# Designing a minibinder for a mycobacterial TetR-like protein

Our target was a TetR-like C-terminal domain-containing protein from Mycobacteriaceae.

Target sequence: MVDSVVAGAAHLADRTDTGTLYDDVTAWATDLFEYFLKPSGWTAVRITVDAVAGIATLDGIRARVTEPLIETSTAIFQRALRRGEISTEAASLDVAECLFGSVMMHVMNLAPASHHDAKLNAHQHVRPFIDIVLTGIGARIPGADPD

Starting binder: SSSDDELDELFDMIAVLNDLFSDHDFGKGLTPDEVLEVLEDNGVDDIASRFSKDDVRNLIEYVAENAPDPDSILRVVVKFLVENFPDLFGLDSN

A model of the two together, with the target as the first chain:
């Protein structure tokens, strides 16, 4: 794999504008999954968690990690709203949090020996969570029964 | 770009330090030169160049004094860095 520097979520915006809500959210969650499999990304997860546990000096770092992810998710939903795929962008934060939590838990459940194969198959790992979450907000899932 | 790259390299450095201290009994017996060599070998030498040998010695001593178990090493490393180098994290020290 070519060395890709994903410095937090700021670079996610470039890869999450694919033309549909489903594909944009898939790109967002895939990049997040791949990031969490990297030492830098997992360090960001651990800092975020430790800030909740009351280590007050970490709270500003938590914001540096989470704000770009939220901004990217907001932009994804704004584009989907403009395209008419959804009637409101109000669920944007809920979707981002559900996917963040699901991806984080999923990485925690992967044995370290499985991380290389998981990175190669990242879409397969995130798709079930995306399908659950987008169905939950009433968004269309490719290949799903229209009614 | 350059600020995003710096934060990502910072988190990589923290991960390398966590592994290093975990593997060496919380840093007992490590020298500043050995720590700096490991950082350089792991490609985080741009961020590591911000630290003098005295800074690294203080980090080693801090981890040895303040980490009660391997699970706490990351928090202790981060706490040291935030308290002594808050600008690395974009934090206002005053």
């Amino acid at each position: 794999m070519v060395d890709s520097v994903v410095a937090g979520a700021a670079h996610l915006a470039d890869r999450t504008d694919t033309g549909t809500l489903y594909d944009d959210v898939t790109a967002w969650a895939t990049d997040l999954f791949e990031y969490f499999l990297k030492p830098s990304g997992w360090t960001a997860v651990r800092i975020t968690v430790d800030a909740v546990a009351g280590i007050a000096t970490l709270d500003g770092i938590r914001a540096r990690v989470t704000e770009p992810l939220i901004e990217t998710s907001t932009a994804i939903f704004q584009r989907a709203l403009r395209r008419g795929e959804i009637s409101t962008e109000a669920a944007s934060l809920d979707v981002a949090e559900c996917l963040f939590g699901s991806v984080m838990m999923h990485v925690m459940n992967l044995a370290p020996a499985s991380h290389h194969d998981a990175k190669l198959n990242a879409h397969q790992h995130v798709r079930p969570f995306i399908d659950i979450v987008l169905t939950g907000i009433g968004a269309r899932i490719p290949g799903a029964d229209p009614d | 770009s350059s600020s995003d790259d710096e934060l990502d390299e910072l988190f990589d450095m923290i991960a390398v330090l966590n592994d290093l201290f975990s593997d060496h009994d919380f840093g007992k017996g490590l020298t500043p030169d050995e720590v700096l060599e490991v950082l350089e070998d792991n490609g985080v030498d741009d961020i590591a160049s911000r630290f003098s040998k005295d800074d690294v010695r203080n980090l080693i001593e801090y981890v040895a004094e303040n980490a009660p178990d391997p699970d706490s090493i990351l928090r202790v490393v981060v706490k040291f860095l935030v308290e002594n180098f808050p600008d690395l994290f974009g934090l206002d020290s005053n």

Every effect you will hear about, like every structure, was computed rather than measured.

## 1. Positions 4, 8, 75 and 89

Once the binder had D to L at position 4, D to V at 8, R to Y at 75 and F to Y at 89, its predicted grip was far looser than the starting design's. Originally, D4 and D8 lay against target A7, and D8 hydrogen-bonded to S40. Binder R75 rested on target I55, and F89 on I61. The mutant could not be placed reliably, so we could blame no single substitution. The start remained our parent sequence.

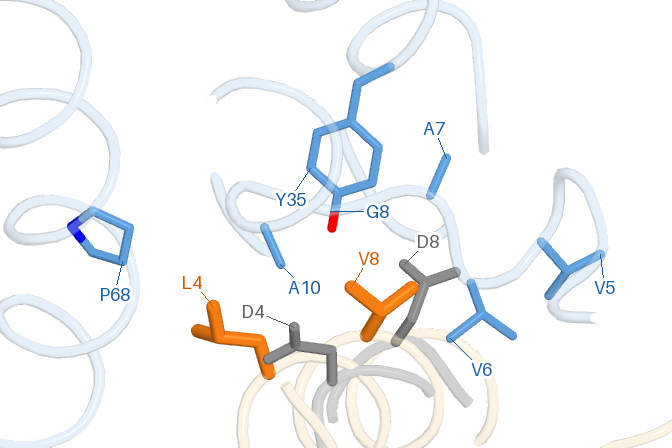
D to V at position 8 and D to L at 4 near target V6, A7 and Y35, with old side chains gray, new ones orange and target residues blue. Here and below, any dashes link polar atoms that lie close in one sampled model; the description keeps to bonds found in a majority of the models.

## 2. Position 71

Grafting D to Q at position 71 onto the parent sequence left its predicted grip about the same. This residue, in the binder's fifth helix, hydrogen-bonded to target R46 before and after. The bond came from the backbone, which probably explains why the side chain's charge was dispensable. We kept D71.

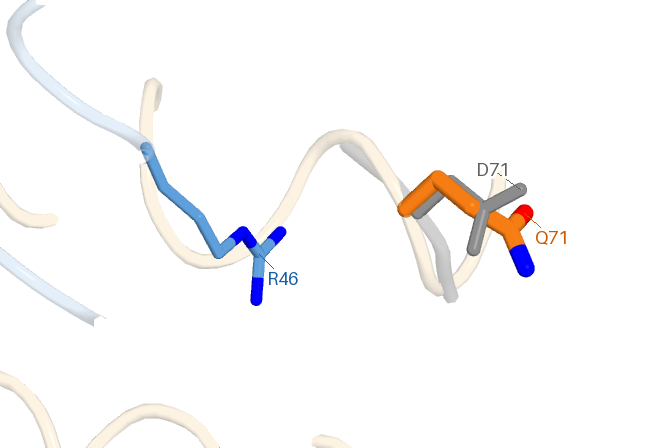
D to Q at position 71, beside target R46.

## 3. Positions 5, 74, 89 and 91

Next came D to Y at position 5, L to D at 74, F to W at 89 and L to Y at 91, and predicted binding worsened sharply. Binder D5 had no stable contact, but L74 lay against target R46, while the loop residues F89 and L91 covered I61 and G60. No dependable arrangement emerged for the mutant. Crowding at the loop and a charge at 74 were both plausible causes, and we kept none of the four.

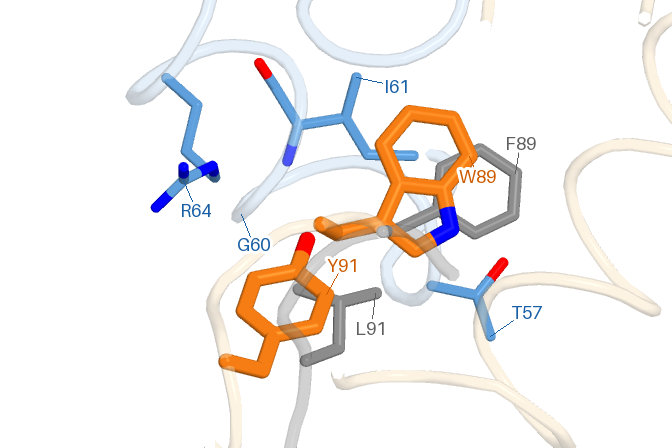
L to Y at position 91 and F to W at 89, near target T57, G60, I61 and R64.

## 4. Position 74

Predicted binding with L to E at position 74 worsened. You might have expected a glutamate to welcome target R46 as a neighbour. But arginine also has a hydrocarbon stem for leucine to lean on, and target D50 nearby could repel an acid. That was only an inference, since the mutant's placement was uncertain. L74 stayed.

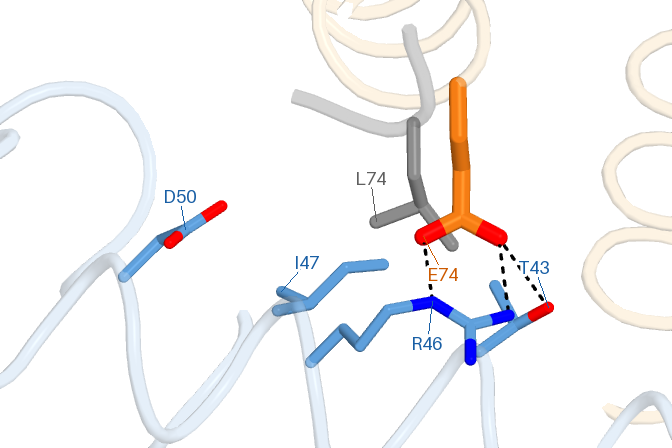
L to E at position 74, among target T43, R46, I47 and D50.

## 5. Position 79

According to the prediction, K to I at position 79 made the binder better at holding the target. The lysine, in the fifth helix, had no lasting contact, whereas isoleucine grazed target I55 and T57. Binder V82 also reached target I61, although D8 lost touch with A7. A nonpolar side chain probably suited this greasy stretch better than a charged one. This mutant became the parent sequence.

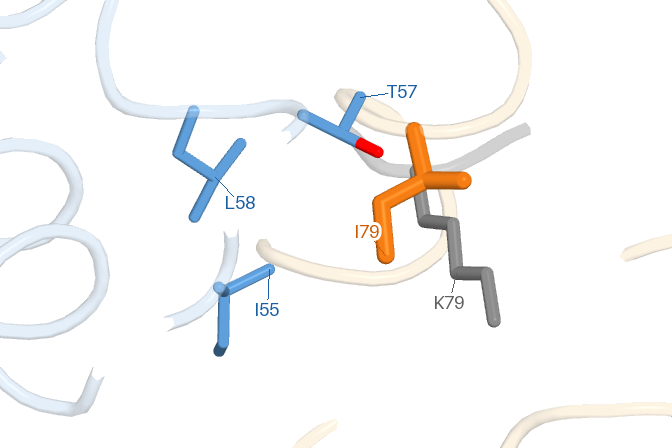
K to I at position 79, near target I55, T57 and L58.

## 6. Position 71

Swapping D to V at position 71 gave a mutant predicted to bind much like the parent sequence. Valine has no polar group on its side chain, yet the backbone hydrogen bond to target R46 survived. As with glutamine, the main chain seemed to do the work, and we again kept D71.

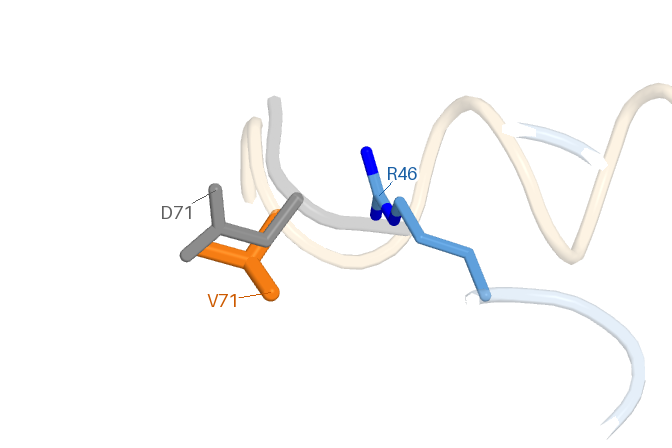
D to V at position 71, beside target R46.

## 7. Position 8

Once D to L at position 8 was made, the binder was predicted to grip more loosely than the parent sequence. In that parent, D8 of the first helix formed a salt bridge with target K38 and a hydrogen bond with S40. Leucine could make neither, and settled against V6, A7 and Y35. Binder D12 also lost its hydrogen bond to the backbone of target S40. The new packing apparently could not repay the polar losses, so D8 stayed.

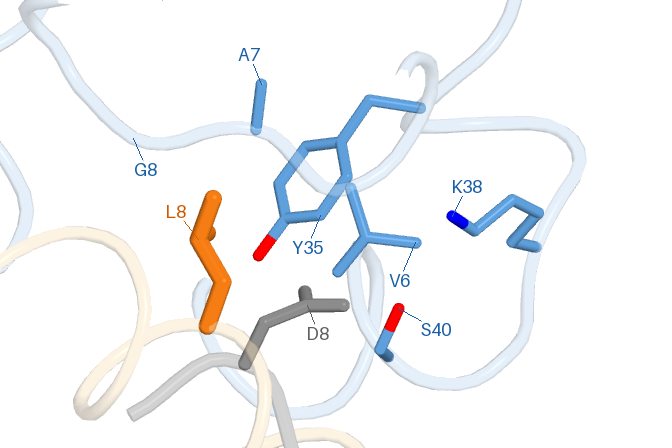
D to L at position 8, among target V6, A7, Y35, K38 and S40.

## 8. Positions 5 and 12

Grafting D to E at position 5 and D to Q at 12 onto the parent sequence improved its predicted grip. Neither acid at binder position 5 held a steady contact. D12 had packed against target S40 and bonded to its backbone, while Q12 only brushed P39 and S40. The contacts did not explain the gain, and we could not divide the credit. Both substitutions went into the new parent sequence.

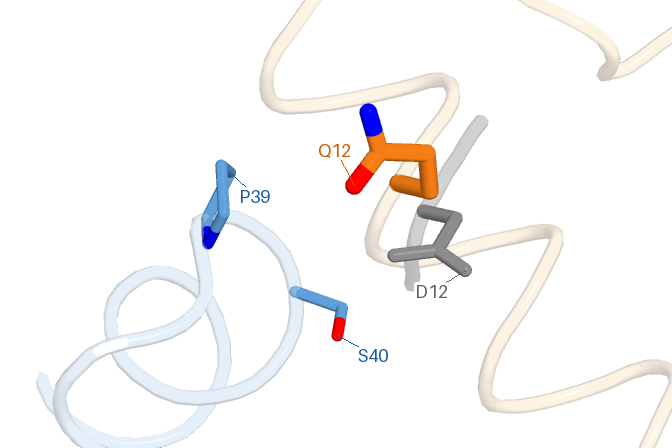
D to Q at position 12, near target P39 and S40.

## 9. Position 75

For R to E at position 75, the predicted consequence was weaker binding. Binder R75 had formed a salt bridge with target D50 and lain against I55. Glutamate gave up both and put a negative charge close to D50, so attraction probably turned into repulsion. A new contact between binder L7 and target R64 did not make up for it, and we kept R75.

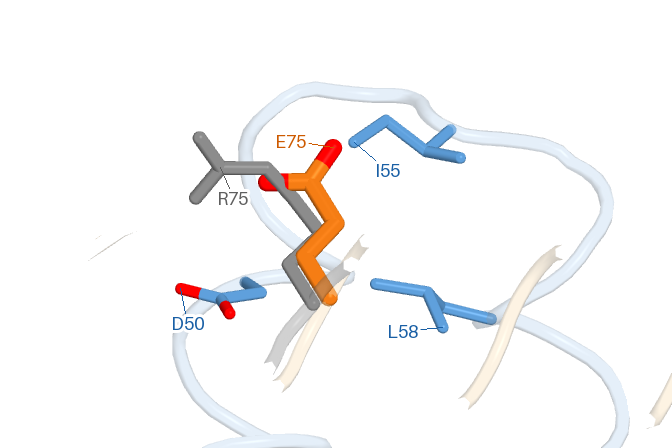
R to E at position 75, near target D50, I55 and L58.

## 10. Positions 11, 15, 75 and 89

Predicted binding with F to M at position 11, A to L at 15, R to L at 75 and F to L at 89 worsened greatly. Binder F11 had sat among target S40, T43, A44, I47, I61 and V65, and A15 against P39. R75 had paired with target D50, and F89 had covered I61. Leucine could not have kept that salt bridge, but with no trustworthy complex and four substitutions at once, the cause stayed open. The parent sequence stood.

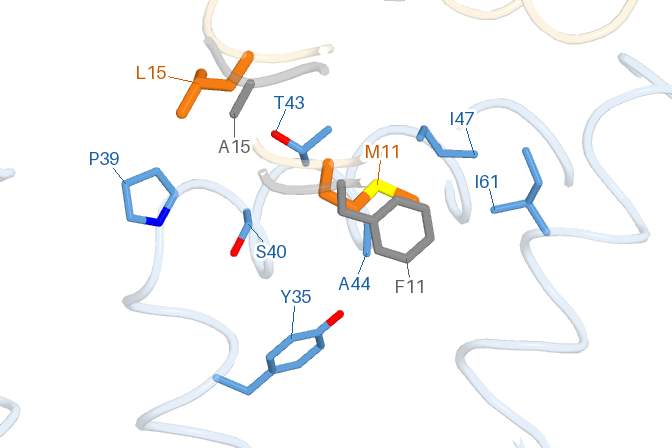
F to M at position 11 and A to L at 15, near target P39, S40, T43, A44, I47 and I61.

## 11. Position 8

According to the prediction, D to E at position 8 made the binder no better or worse at holding the target. In this parent, D8 hydrogen-bonded only to target S40. The longer glutamate added bonds to S4 and Y35, packing against Y35 and a salt bridge with K38. Elsewhere, binder L7 met target R64, and L74 met T43. So richer contacts did not guarantee a gain, perhaps because a flexible, charged side chain is costly to pin down. We left the parent sequence alone.

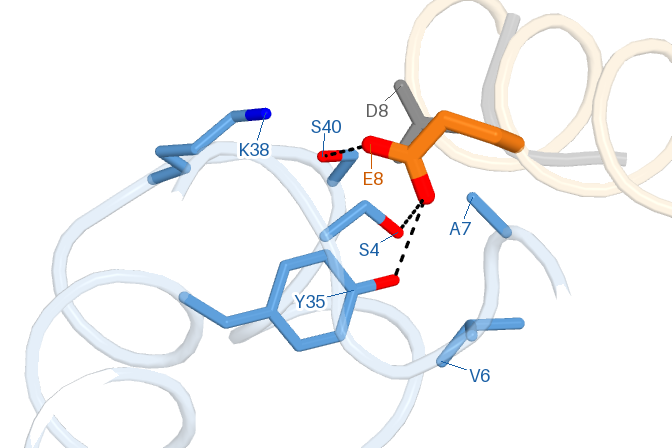
D to E at position 8, among target S4, Y35, K38 and S40.

## 12. Position 11

Swap in F to L at position 11, and the binder came out with much the same predicted binding as the parent sequence. Leucine still touched target S40, T43 and A44, but fell short of I47, I61 and V65. The ring's extra reach was apparently worth less than it looked. With nothing gained, F11 remained.

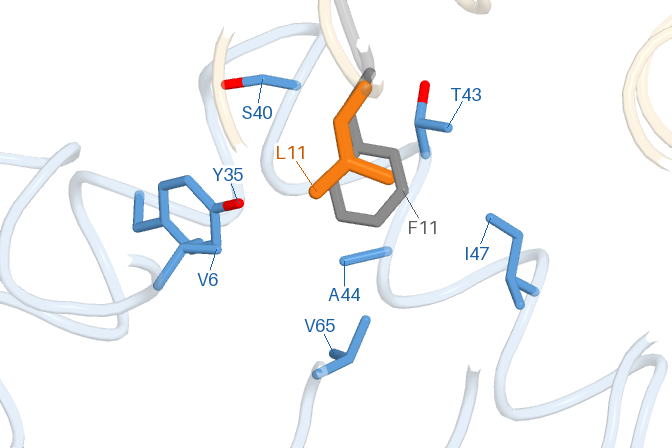
F to L at position 11, near target S40, T43, A44, I47 and V65.

## 13. Position 16

Once V to I at position 16 was made, the predicted grip was about as tight as the parent sequence's. Neither residue made lasting contact with the target, so an extra methylene at this spot in the first helix had little to act on. We kept V16.

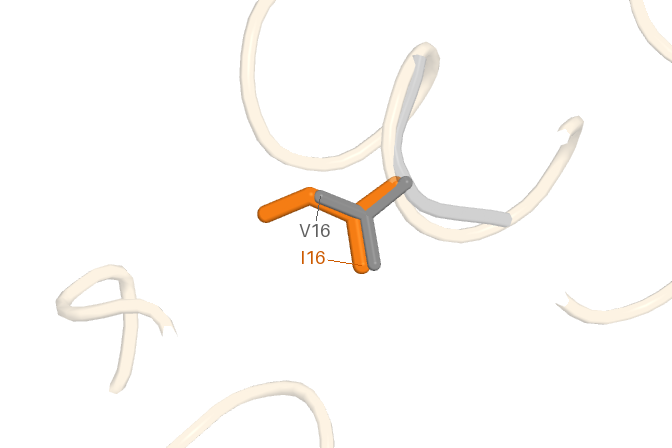
V to I at position 16, with no target residue close enough to be drawn.

## 14. Positions 7, 8, 10 and 78

Grafting L to F at position 7, D to E at 8, L to S at 10 and V to A at 78 onto the parent sequence improved its predicted grip. Binder L7 had lacked a steady partner, but F7 reached target V6, R64 and V65. E8 kept the hydrogen bond to target S40 and added S4 and Y35. Position 10 stayed out of contact.

In the fifth helix, the smaller A78 retained target I47 but released L58. Binder I79 now packed against both L58 and I55, and L74 gained T43. The new ring and the closer helix packing were plausible contributors, though neither was isolated, and E8 alone had made no difference. All four entered the parent sequence.

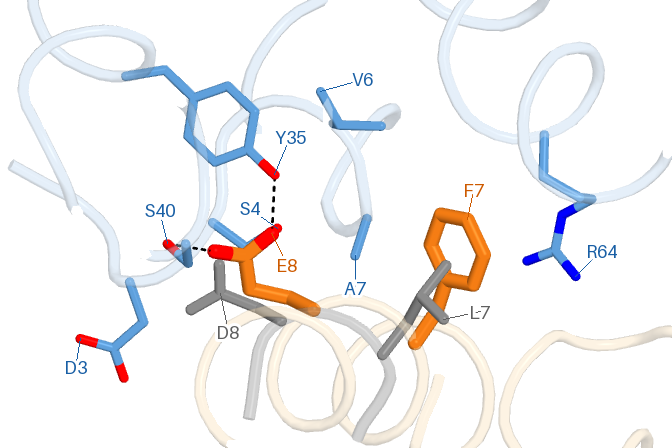
D to E at position 8 and L to F at 7, near target S4, V6, Y35, S40 and R64.

## 15. Positions 15 and 71

Then came A to M at position 15 and D to Y at 71, for which predicted binding worsened. Methionine lay against target P39, as alanine had, and found no new partner. Tyrosine made only glancing contact with target R46, without the backbone hydrogen bond that D, Q and V had all allowed. Bulk at either site might have disturbed the fit, and we kept neither substitution.

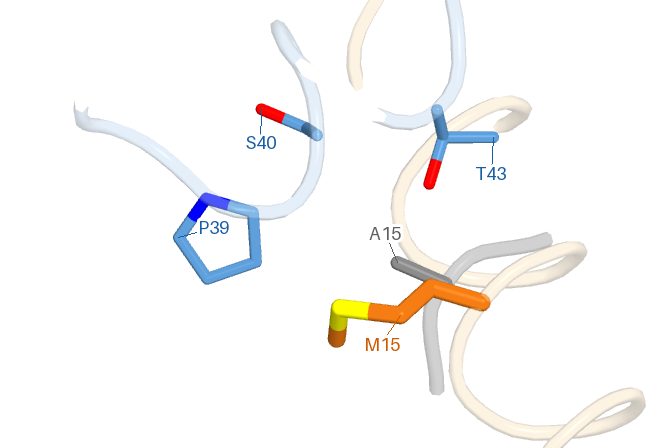
A to M at position 15, near target P39, S40 and T43.

## 16. Position 4

Predicted binding with D to N at position 4 held. Both residues, near the start of the binder's first helix, rested against target A7. They are nearly the same shape, and the charge seemed to matter little here. The parent sequence retained D4.

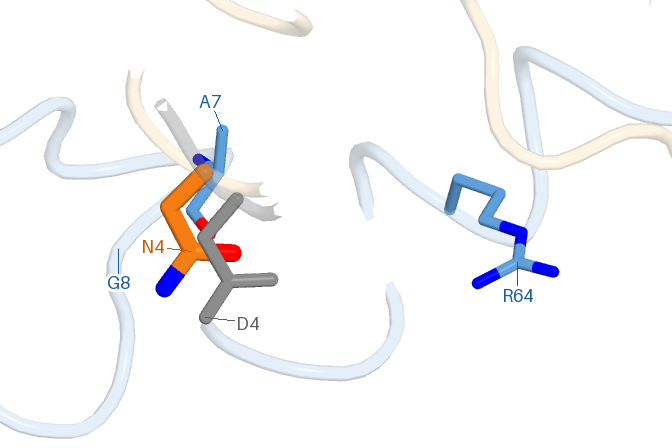
D to N at position 4, near target A7, G8 and R64.

## 17. Position 11

According to the prediction, F to L at position 11 made the current parent sequence better at holding the target. Leucine kept only target S40 from the broad patch that phenylalanine had touched. However, binder F7 now reached target I61, and E8 formed a salt bridge with K38.

Remember that this same substitution had been neutral earlier. With a ring now at position 7, about one helical turn away, a smaller residue at 11 may have given that ring room to settle. We carried L11 forward.

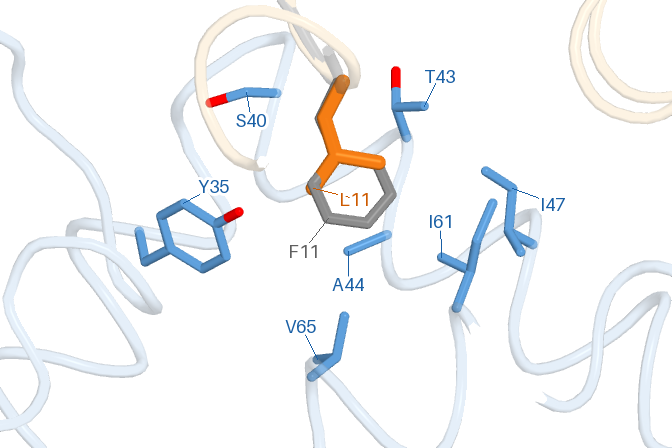
F to L at position 11, near target S40, T43, I47, I61 and V65.

## What the predictions favored

That mutant was the best overall, with a confidently modelled interface and far better predicted binding than the start. It carried the substitutions E5, F7, E8, S10, L11, Q12, A78 and I79.

Final binder: SSSDEEFEESLQMIAVLNDLFSDHDFGKGLTPDEVLEVLEDNGVDDIASRFSKDDVRNLIEYVAENAPDPDSILRVVAIFLVENFPDLFGLDSN

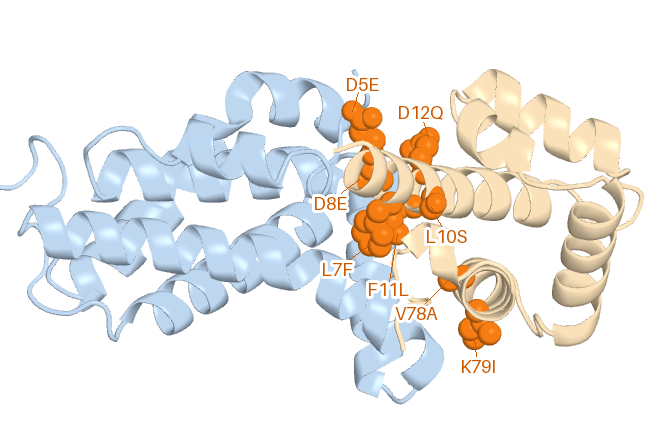
The whole final complex, with the target pale blue, the binder pale orange and side chains that differ from the start as orange spheres.

So what did this target want? On the binder's first helix, the predictions favored an aromatic ring at 7, against target V6, I61, R64 and V65, paired with leucine at 11. They favored an acid at 8, facing target S4, Y35, K38 and S40. Binder I14 and A15 supplied packing against target T43 and P39.

On the fifth helix, they favored leucine at 74, against target T43 and R46, and arginine at 75, opposite D50. Isoleucine at 79 suited target I55 and L58, flanked by binder A78 on I47 and V82 on T57 and I61. Position 71 tolerated several side chains that kept its backbone bond to target R46. In the binder's loop, F89 and L91 covered target I61 and G60, though neither was tested alone.

The substitutions to avoid, by these predictions, were leucine at 8 and glutamate at 74 or 75, along with methionine at 15 combined with tyrosine at 71. Above all, they favored side chains that fitted together with their neighbours, since more contacts at one position did not reliably mean better predicted binding.